The site on this bacterial carboxylate–amine ligase asks a binder to do two things at once: cover a patch of leucine, isoleucine, valine and phenylalanine, and accommodate the charged, largely basic side chains around it. Burying the first is favorable, whereas stripping water from the second is costly unless they find partners.

Target sequence: MKIIEDAIKRGADNLSEFESKQILSAYGIPVTSEKTAKTLEEAVSAANSIGYPIVLKASGENLQHKTELDLIRLDLKDESQVRLAYKELLSESTIPITEVLIQQMLRGNRELMAGLKRDSQFGPCVVFGLGGVLAEILEDVSIRVAPITTFDAMDMMDNIRGKKILEPFRGKPSVDRKTMAELLITLGKIGLENDAVGEIDINPIKLIEGQPVAVDALIILKRIS

Starting minibinder: MSEEEVEEYREEIEEALEQMRRFYREYRPFFEKNPKYERKFKLIYKLIQKQQENFDSAENAEDVPEEYVEDFEILVIFLEILREEVEERARR

Folding the sequences together gives this model.
């Protein structure tokens, strides 16, 4: 894919969040509505086009190696808040920020994760589990070697201890298991079709009326040699 | 939320914390031998305490956002996962 080829030519170790989601979206994985902007007026135009509430994030390849939580502004409810947040983000950064990511803010506390890792012996493997910061601590994940069948994907969802979160929750619908299964199958396909992709991390995946949406994503590239 | 709903969740949070304290005492030898599990347990305890503080700091029940309830119930799911794992390992 051209996005991957261009990143390799730049000597990048990973794709930006926006680039990562472009890859996921090209393969049919649902992602947040988002745009990049290099000026305040571009950011405002993007926010108005996407619709409020909005998240602003500092963007760029270099930011993937640092704590990005300090460079995020959440729950921006109107243009005035976007203007203020944009200026604060640029003025408070300890590194140069050349662009920002303007992203739809999705609500929902149920968070999942999915990913791709390469095993030296078995090749690409797909990972599924609970998302968010706490889920990493609990390490409640299921793993399968690609290619992932529909049976594998359904079994992965059934084989985490926290699968209760996939059921109806606080009056909200269960996860759309078919859509989630297709996401897992597709991660395996990306890994099999793209040797340059070393790792994919989608965390969180939020459930919106049961539909999984990738909110944050990182694609790490393999070294060229 | 109504005042009654907020008080019901405050009681549920308090009960969860008390059950965690009882569980820790019951499995103390296991936790002393397994610092990885002890750190996870104490982190979840701290996060549930933060939910208690969130509920207690609201001046009016109607100001308590639905997210607080959802966050608490997700923490209970994580607690159940950890408890089951500790129980299984401690019985071996």
């Amino acid at each position: 894919m051209k996005i991957i080829e261009d990143a390799i030519k730049r000597g990048a170790d990973n794709l930006s969040e926006f680039e990562s989601k472009q890859i996921l979206s090209a393969y049919g994985i649902p992602v947040t509505s988002e745009k990049t902007a290099k000026t305040l007026e571009e950011a405002v135009s993007a926010a108005n086009s996407i619709g409020y509430p909005i998240v602003l994030k500092a963007s760029g390849e270099n930011l993937q190696h640092k704590t990005e939580l300090d460079l995020i502004r959440l729950d921006l409810k109107d243009e005035s808040q976007v203007r203020l947040a944009y200026k604060e983000l640029l003025s408070e950064s300890t590194i140069p920020i050349t662009e920002v990511l303007i992203q739809q803010m999705l609500r929902g506390n149920r968070e999942l994760m999915a990913g791709l890792k390469r095993d030296s012996q078995f090749g690409p493997c797909v990972v599924f589990g609970l998302g968010g910061v706490l889920a990493e601590i609990l390490e409640d994940v299921s793993i399968r070697v690609a290619p992932i069948t529909t049976f594998d994907a359904m079994d992965m969802m059934d084989n985490i201890r926290g699968k209760k979160i996939l059921e109806p929750f606080r009056g909200k619908p269960s996860v759309d298991r078919k859509t989630m299964a297709e996401l897992l199958i597709t991660l395996g396909k990306i890994g099999l079709e793209n040797d340059a992709v070393g790792e994919i991390d989608i965390n969180p995946i939020k459930l919106i009326e049961g539909q999984p949406v990738a909110v944050d994503a990182l694609i790490i590239l393999k070294r060229i040699s | 939320m109504s005042e009654e709903e907020v008080e019901e969740y405050r009681e549920e949070i308090e009960e969860a914390l008390e059950q965690m304290r009882r569980f820790y005492r019951e499995y103390r030898p296991f936790f002393e031998k397994n610092p990885k599990y002890e750190r996870k347990f104490k982190l979840i305890y701290k996060l549930i305490q933060k939910q208690q503080e969130n509920f207690d700091s609201a001046e009016n029940a109607e100001d308590v956002p639905e997210e607080y309830v959802e966050d608490f119930e997700i923490l209970v799911i994580f607690l159940e996962i950890l408890r089951e794992e500790v129980e299984e390992r401690a019985r071996r």

Every structure here was predicted, and every shift in binding was computed from those structures rather than measured. The binder has 92 residues, so all residues numbered above 100 belong to the target.

At the start, binder helix 3 lay across the patch, presenting Ile74, Ile77, Phe78, Ile81 and Leu82, while its glutamates paired with the target's Arg161, Lys164, Arg170 and Lys172. Helix 2 contributed Lys40 and Leu47.

Round 1 gave the mutant Lys40Met/Asp71His/Glu73Asn/Ile81Trp; predicted target binding diminished. Methionine could not replace the lysine's hydrogen bond to the Ile137 backbone, and His71 gave up a hydrogen bond with Asn109 to lie against Val133 and Leu134. Asn73 reduced a salt bridge with Arg170 to a hydrogen bond, and Trp81 kept Arg161 but lost Gly162. The pose also shifted, making blame hard to assign.

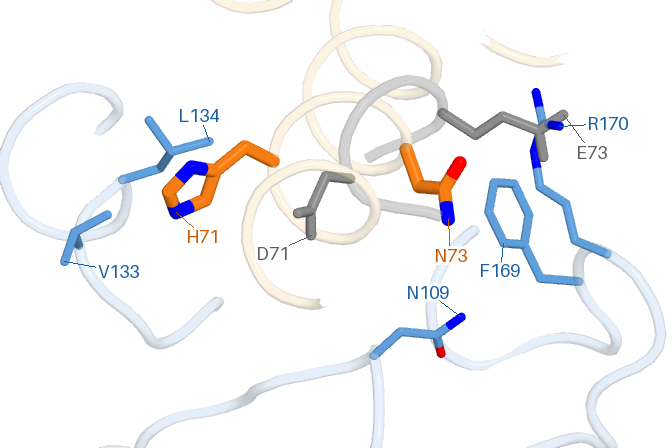
Glu73Asn and Asp71His near Asn109, Val133, Leu134, Phe169 and Arg170, with old side chains gray, new ones orange and target residues blue. Throughout, dashed lines are the polar contacts of just the one model drawn; the text follows the consensus of the predictions, so the two can differ.

In round 2, Glu73Gln/Ile74Thr was inconsequential for predicted binding. Gln73 stayed against Phe169 but lost Arg170, and the smaller threonine only grazed Arg110, Ile165 and Phe169. A new salt bridge from binder Glu5 to Arg170 may have compensated. The starting design remained the running best.

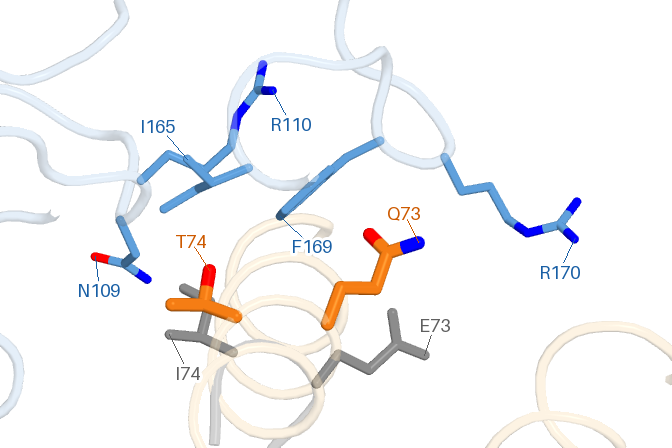
Ile74Thr and Glu73Gln beside the target's Asn109, Ile165, Phe169 and Arg170.

In round 3, the consequence of Glu67Arg/Ile77Val/Ile81Met/Leu82Pro was greatly weakened predicted binding. The binder could not be placed reliably. Leu82 had rested on Leu138, and a proline there, lacking the amide hydrogen a helix needs, is the likeliest suspect, though it was not tested alone.

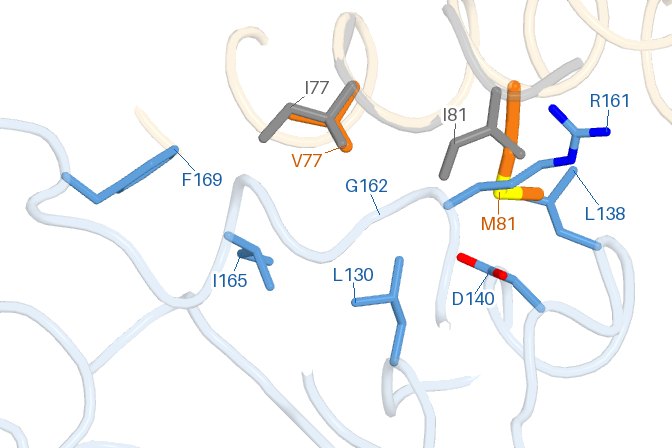
Ile81Met and Ile77Val laid onto the earlier pose, near the target's Leu138, Arg161, Gly162 and Ile165.

Round 4 produced Glu67Thr/Glu84Ala/Glu88Gly; modelled binding diminished. Thr67 kept the hydrogen bond to Asn109, which ran through the binder's backbone. Ala84 and Gly88 each gave up a salt bridge to Arg161, a plausible source of the loss, and glycine may also have loosened the helix.

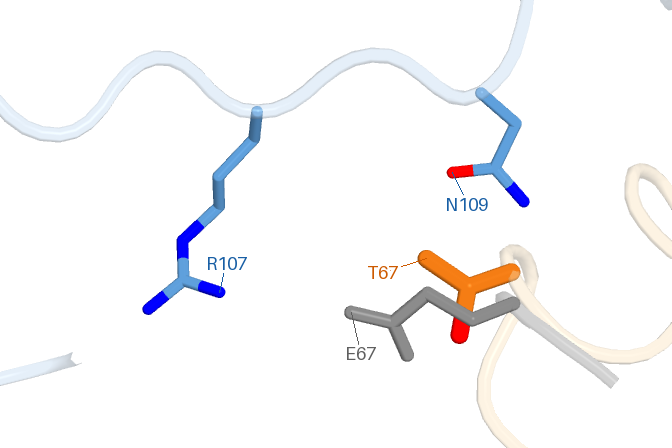
Glu67Thr beside the target's Arg107 and Asn109.

In round 5, Val69Ala/Phe78Tyr/Glu80Ala/Ile81Arg was harmful to computed binding. No trustworthy pose emerged, but in the earlier one these changes would trim a contact with Arg170, push a hydroxyl among target leucines, remove the partner of Lys164 and set a positive charge beside Arg161.

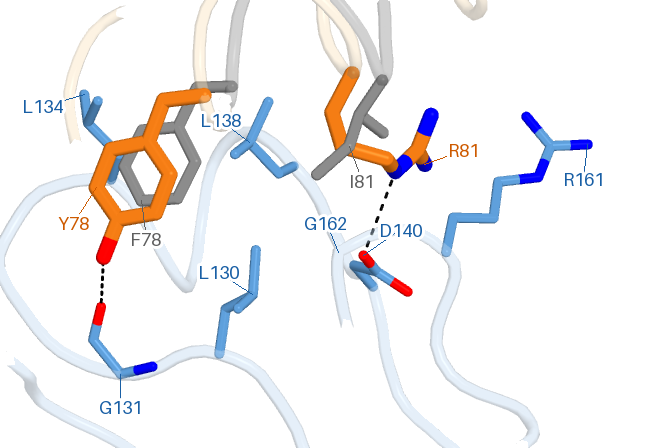
Phe78Tyr and Ile81Arg with the target's Leu130, Leu134, Leu138 and Arg161.

The result of Glu70Pro/Glu73Val in round 6 was much weaker predicted binding, with the binder's placement uncertain. The glutamates had paired with Lys172 and Arg170, respectively. Losing both charges may have mattered, as may distortion of helix 3 by proline.

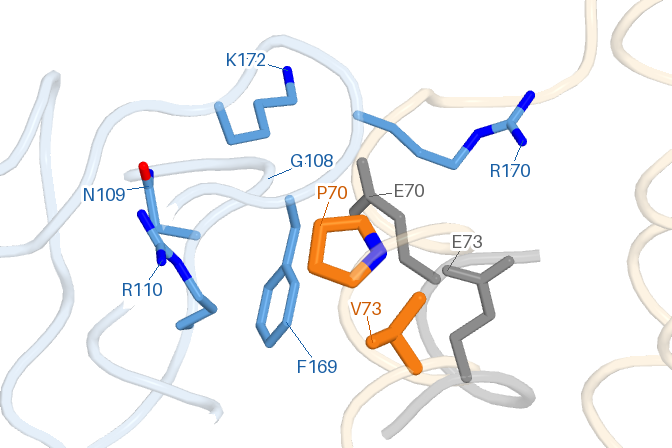
Glu70Pro and Glu73Val with the target's Asn109, Phe169, Arg170 and Lys172.

Round 7 gave Glu11Arg/Glu14Lys/Arg21Glu/Val76Ala; predicted binding was preserved. None of these positions held a steady target contact before or after, which probably explains why even charge reversals were tolerated. The starting design was kept.

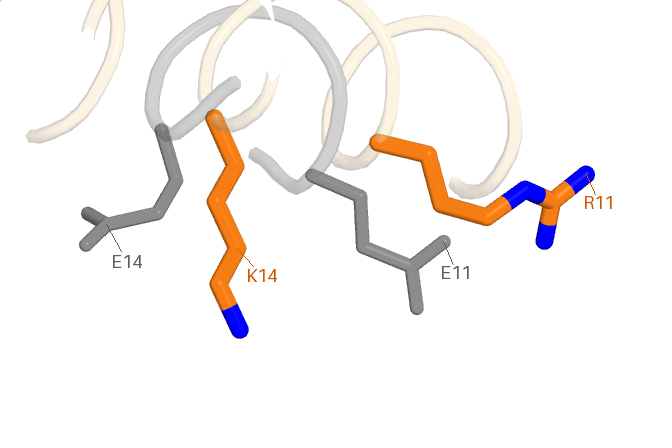
Glu11Arg and Glu14Lys, with no target residue near enough to draw.

In round 8, Lys40Phe/Ile81Lys/Glu88Asp was very harmful to modelled binding. Without a dependable pose, the reasons are conjecture: phenylalanine cannot donate the hydrogen bond to Ile137, Lys81 would face the like charge of Arg161, and the shorter Asp88 might not reach that arginine.

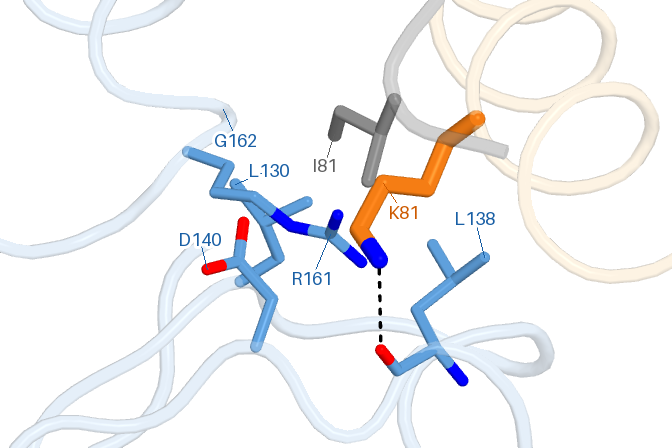
Ile81Lys with the target's Leu138, Asp140, Arg161 and Gly162.

In round 9, Leu75Phe/Glu85Met led to strengthened predicted binding, and the variant became the running best. Glu85 had only brushed Arg161, whereas methionine lay against it; an arginine offers methylenes and a flat face for packing as well as a charge. Phe75 made no steady contact where leucine had grazed Leu134. The contacts point toward Met85, although the two changes came together.

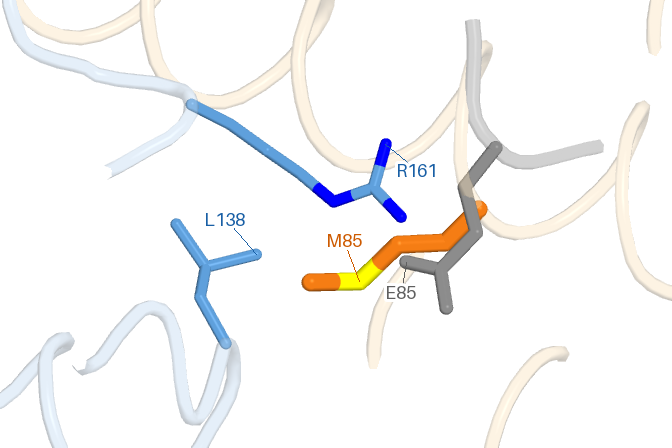
Glu85Met beside the target's Leu138 and Arg161.

Round 10 produced Lys40Arg/Leu47Asn/Glu70Asp/Arg89Ala; computed binding was enhanced, and all four changes were carried forward. Arg40 kept the hydrogen bond to the Ile137 backbone while adding contact with Leu138 and a salt bridge to Glu139, as suits a guanidinium group able to serve several acceptors. Asp70 switched its salt bridge from Lys172 to Arg170 and lost a hydrogen bond to Asn109. Asn47 largely withdrew from Leu134, and position 89 stayed out of contact.

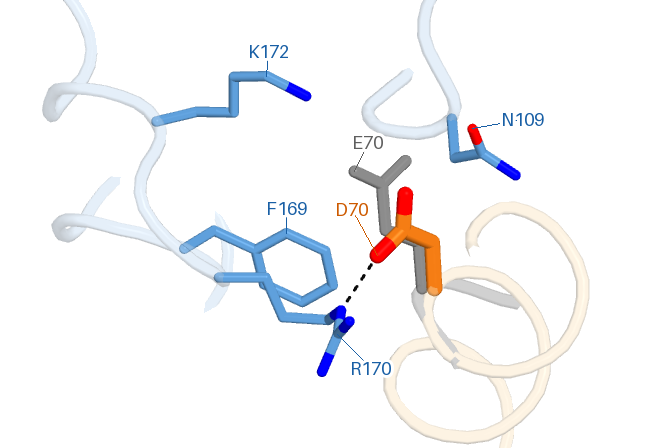
Glu70Asp among the target's Asn109, Phe169, Arg170 and Lys172.

In round 11, Ile44Leu/Glu73Ala/Phe78Ala was highly beneficial for predicted binding and gave the new running best. Phe78 had touched Leu130, Leu134, Ala135 and Leu138, and alanine kept only Leu138. Yet helix 2 engaged more fully: Leu44 settled on Ile137, where isoleucine had merely skimmed Leu138, and Leu43 gained Val133 and Glu136. Ala73 still lay against Phe169 and Arg170. Removing bulk from helix 3 may have let both helices seat together, but no single change can take the credit.

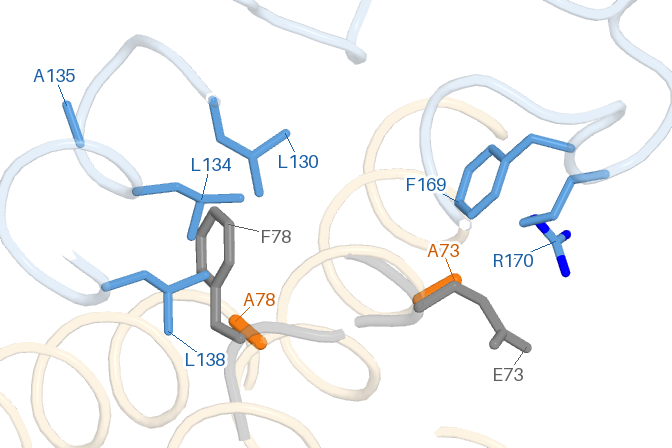
Phe78Ala and Glu73Ala with the target's Leu130, Leu134, Leu138, Phe169 and Arg170.

The consequence of Arg40Lys/Asn47Ser/Ala73Lys in round 12 was weakened modelled binding. Lys40 kept the Glu139 salt bridge but lost the arginine's hydrogen bonds to the backbone of Ile137 and Leu138, suggesting that charge alone was not enough. Ser47 scarcely reached Val133, on which Asn47 had come to rest, and Lys73 kept its packing but put a positive charge next to Arg170.

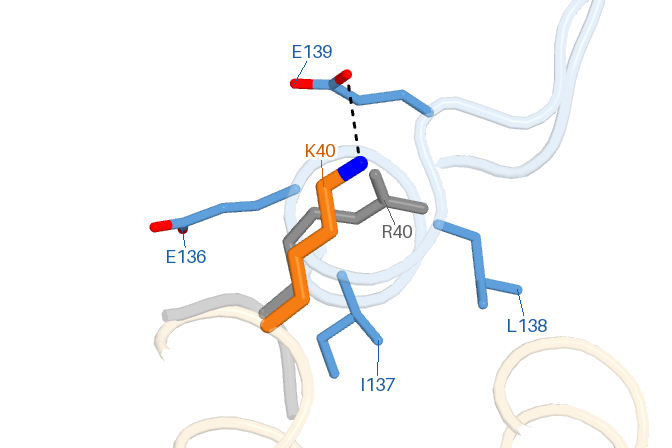
Arg40Lys beside the target's Glu136, Ile137, Leu138 and Glu139.

Round 13 gave Arg40Asp/Leu44Ile/Phe75Asn/Leu82Phe; predicted binding diminished sharply. Asp40 lost the backbone hydrogen bonds and the salt bridge to Glu139, which it would tend to repel. Phe75 by now covered Val133 and Leu134, and asparagine abandoned both. Positions 44 and 82 changed little in their contacts, but Leu43 and Asn47 came off Val133, as though helix 2 had lost its hold.

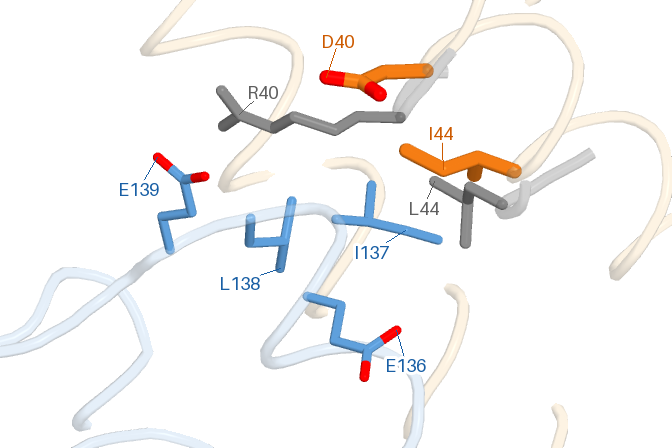
Arg40Asp and Leu44Ile beside the target's Ile137, Leu138 and Glu139.

In round 14, Ala73Tyr/Ile74Asn/Ile81Met was very harmful to computed binding. Ile74 had nestled among Asn109, Arg110, Leu134 and Phe169. Asparagine kept Phe169 and hydrogen-bonded to the Asn109 backbone, probably poor payment for the lost nonpolar burial. Tyr73 and Met81 retained their predecessors' contacts, though the tyrosine's bulk may have contributed, and the distant Arg40 lost its salt bridge.

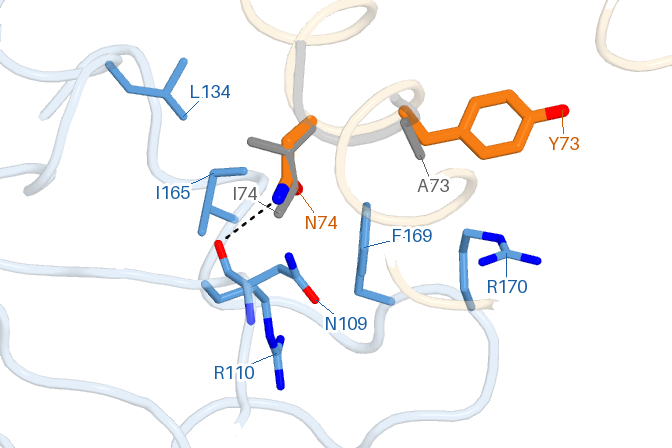
Ile74Asn and Ala73Tyr among the target's Asn109, Arg110, Leu134, Phe169 and Arg170.

In round 15, Asp71Gln/Ile77Asp resulted in preserved predicted binding and was not adopted. Gln71 maintained the hydrogen bond to Asn109. Asp77 surrendered Ile165 and Phe169 but formed a salt bridge with Lys164, apparently an even trade where the patch meets its charged rim.

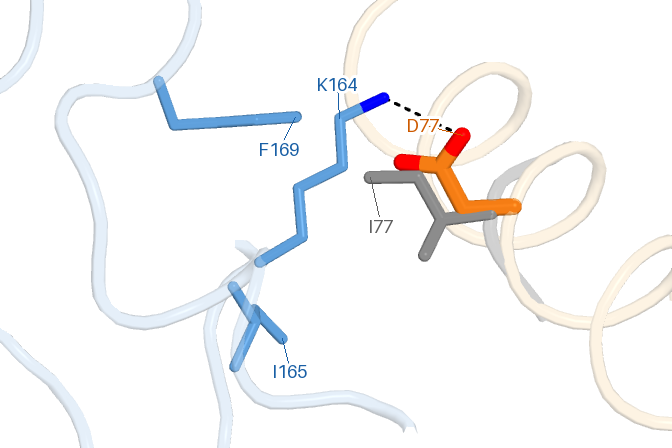
Ile77Asp beside the target's Lys164, Ile165 and Phe169.

Round 16 produced Phe75Leu/Ile81Leu; modelled binding was preserved, and the running best stood. Leu81 met Leu138 and Arg161 just as isoleucine had. Leu75 lost Val133 and only brushed Leu134, so the aromatic ring seemed dispensable.

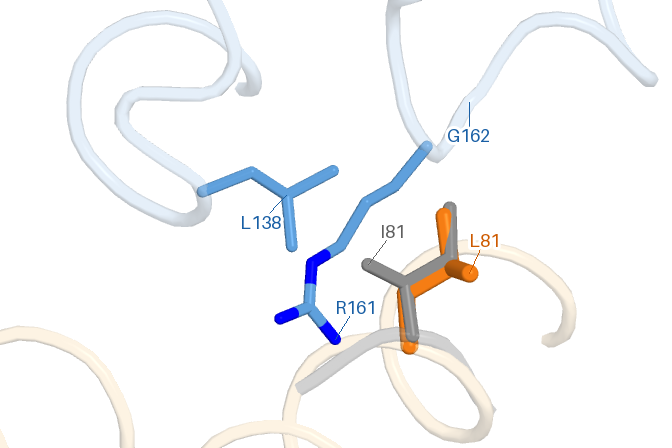
Ile81Leu beside the target's Leu138, Arg161 and Gly162.

The best design overall came from round 11 and carried Lys40Arg/Ile44Leu/Leu47Asn/Glu70Asp/Glu73Ala/Leu75Phe/Phe78Ala/Glu85Met/Arg89Ala. It was predicted to bind far better than the start, through a confidently modelled interface.

Final sequence: MSEEEVEEYREEIEEALEQMRRFYREYRPFFEKNPKYERRFKLLYKNIQKQQENFDSAENAEDVPEEYVDDFAIFVIALEILREMVEEAARR

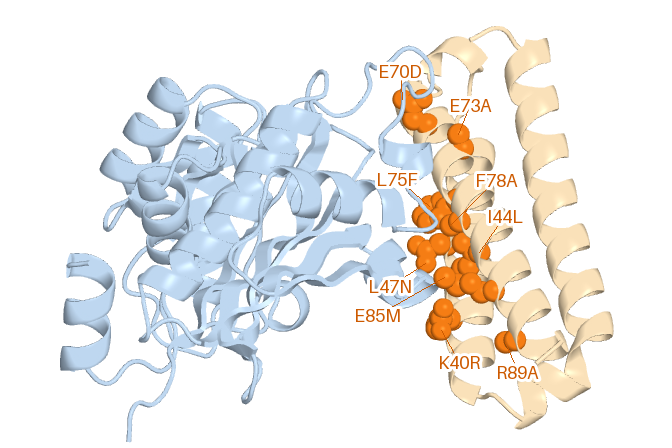
The final complex, with the target pale blue, the binder pale orange and side chains that differ from the start as orange spheres.

Bearing in mind that changes were always tested in groups, the predictions favor a binder that engages this target with two helices. On helix 2, they favor arginine at 40, reaching both Glu139 and the neighboring target backbone, with leucines at 43 and 44 over Ile137. On helix 3, they favor aliphatic side chains at 74 and 81, small ones at 73 and 78, and phenylalanine or leucine at 75. Around the rim, they favor an acid at 70 for Arg170 and Lys172, a hydrogen-bonding group at 71 for Asn109, and Met85 with a nearby glutamate for Arg161, while 77 can be nonpolar or acidic. They disfavor proline in helix 3, an acidic or nonpolar residue at 40, asparagine at 74, positive charge at 73 or 81, and removing both acids near Arg161.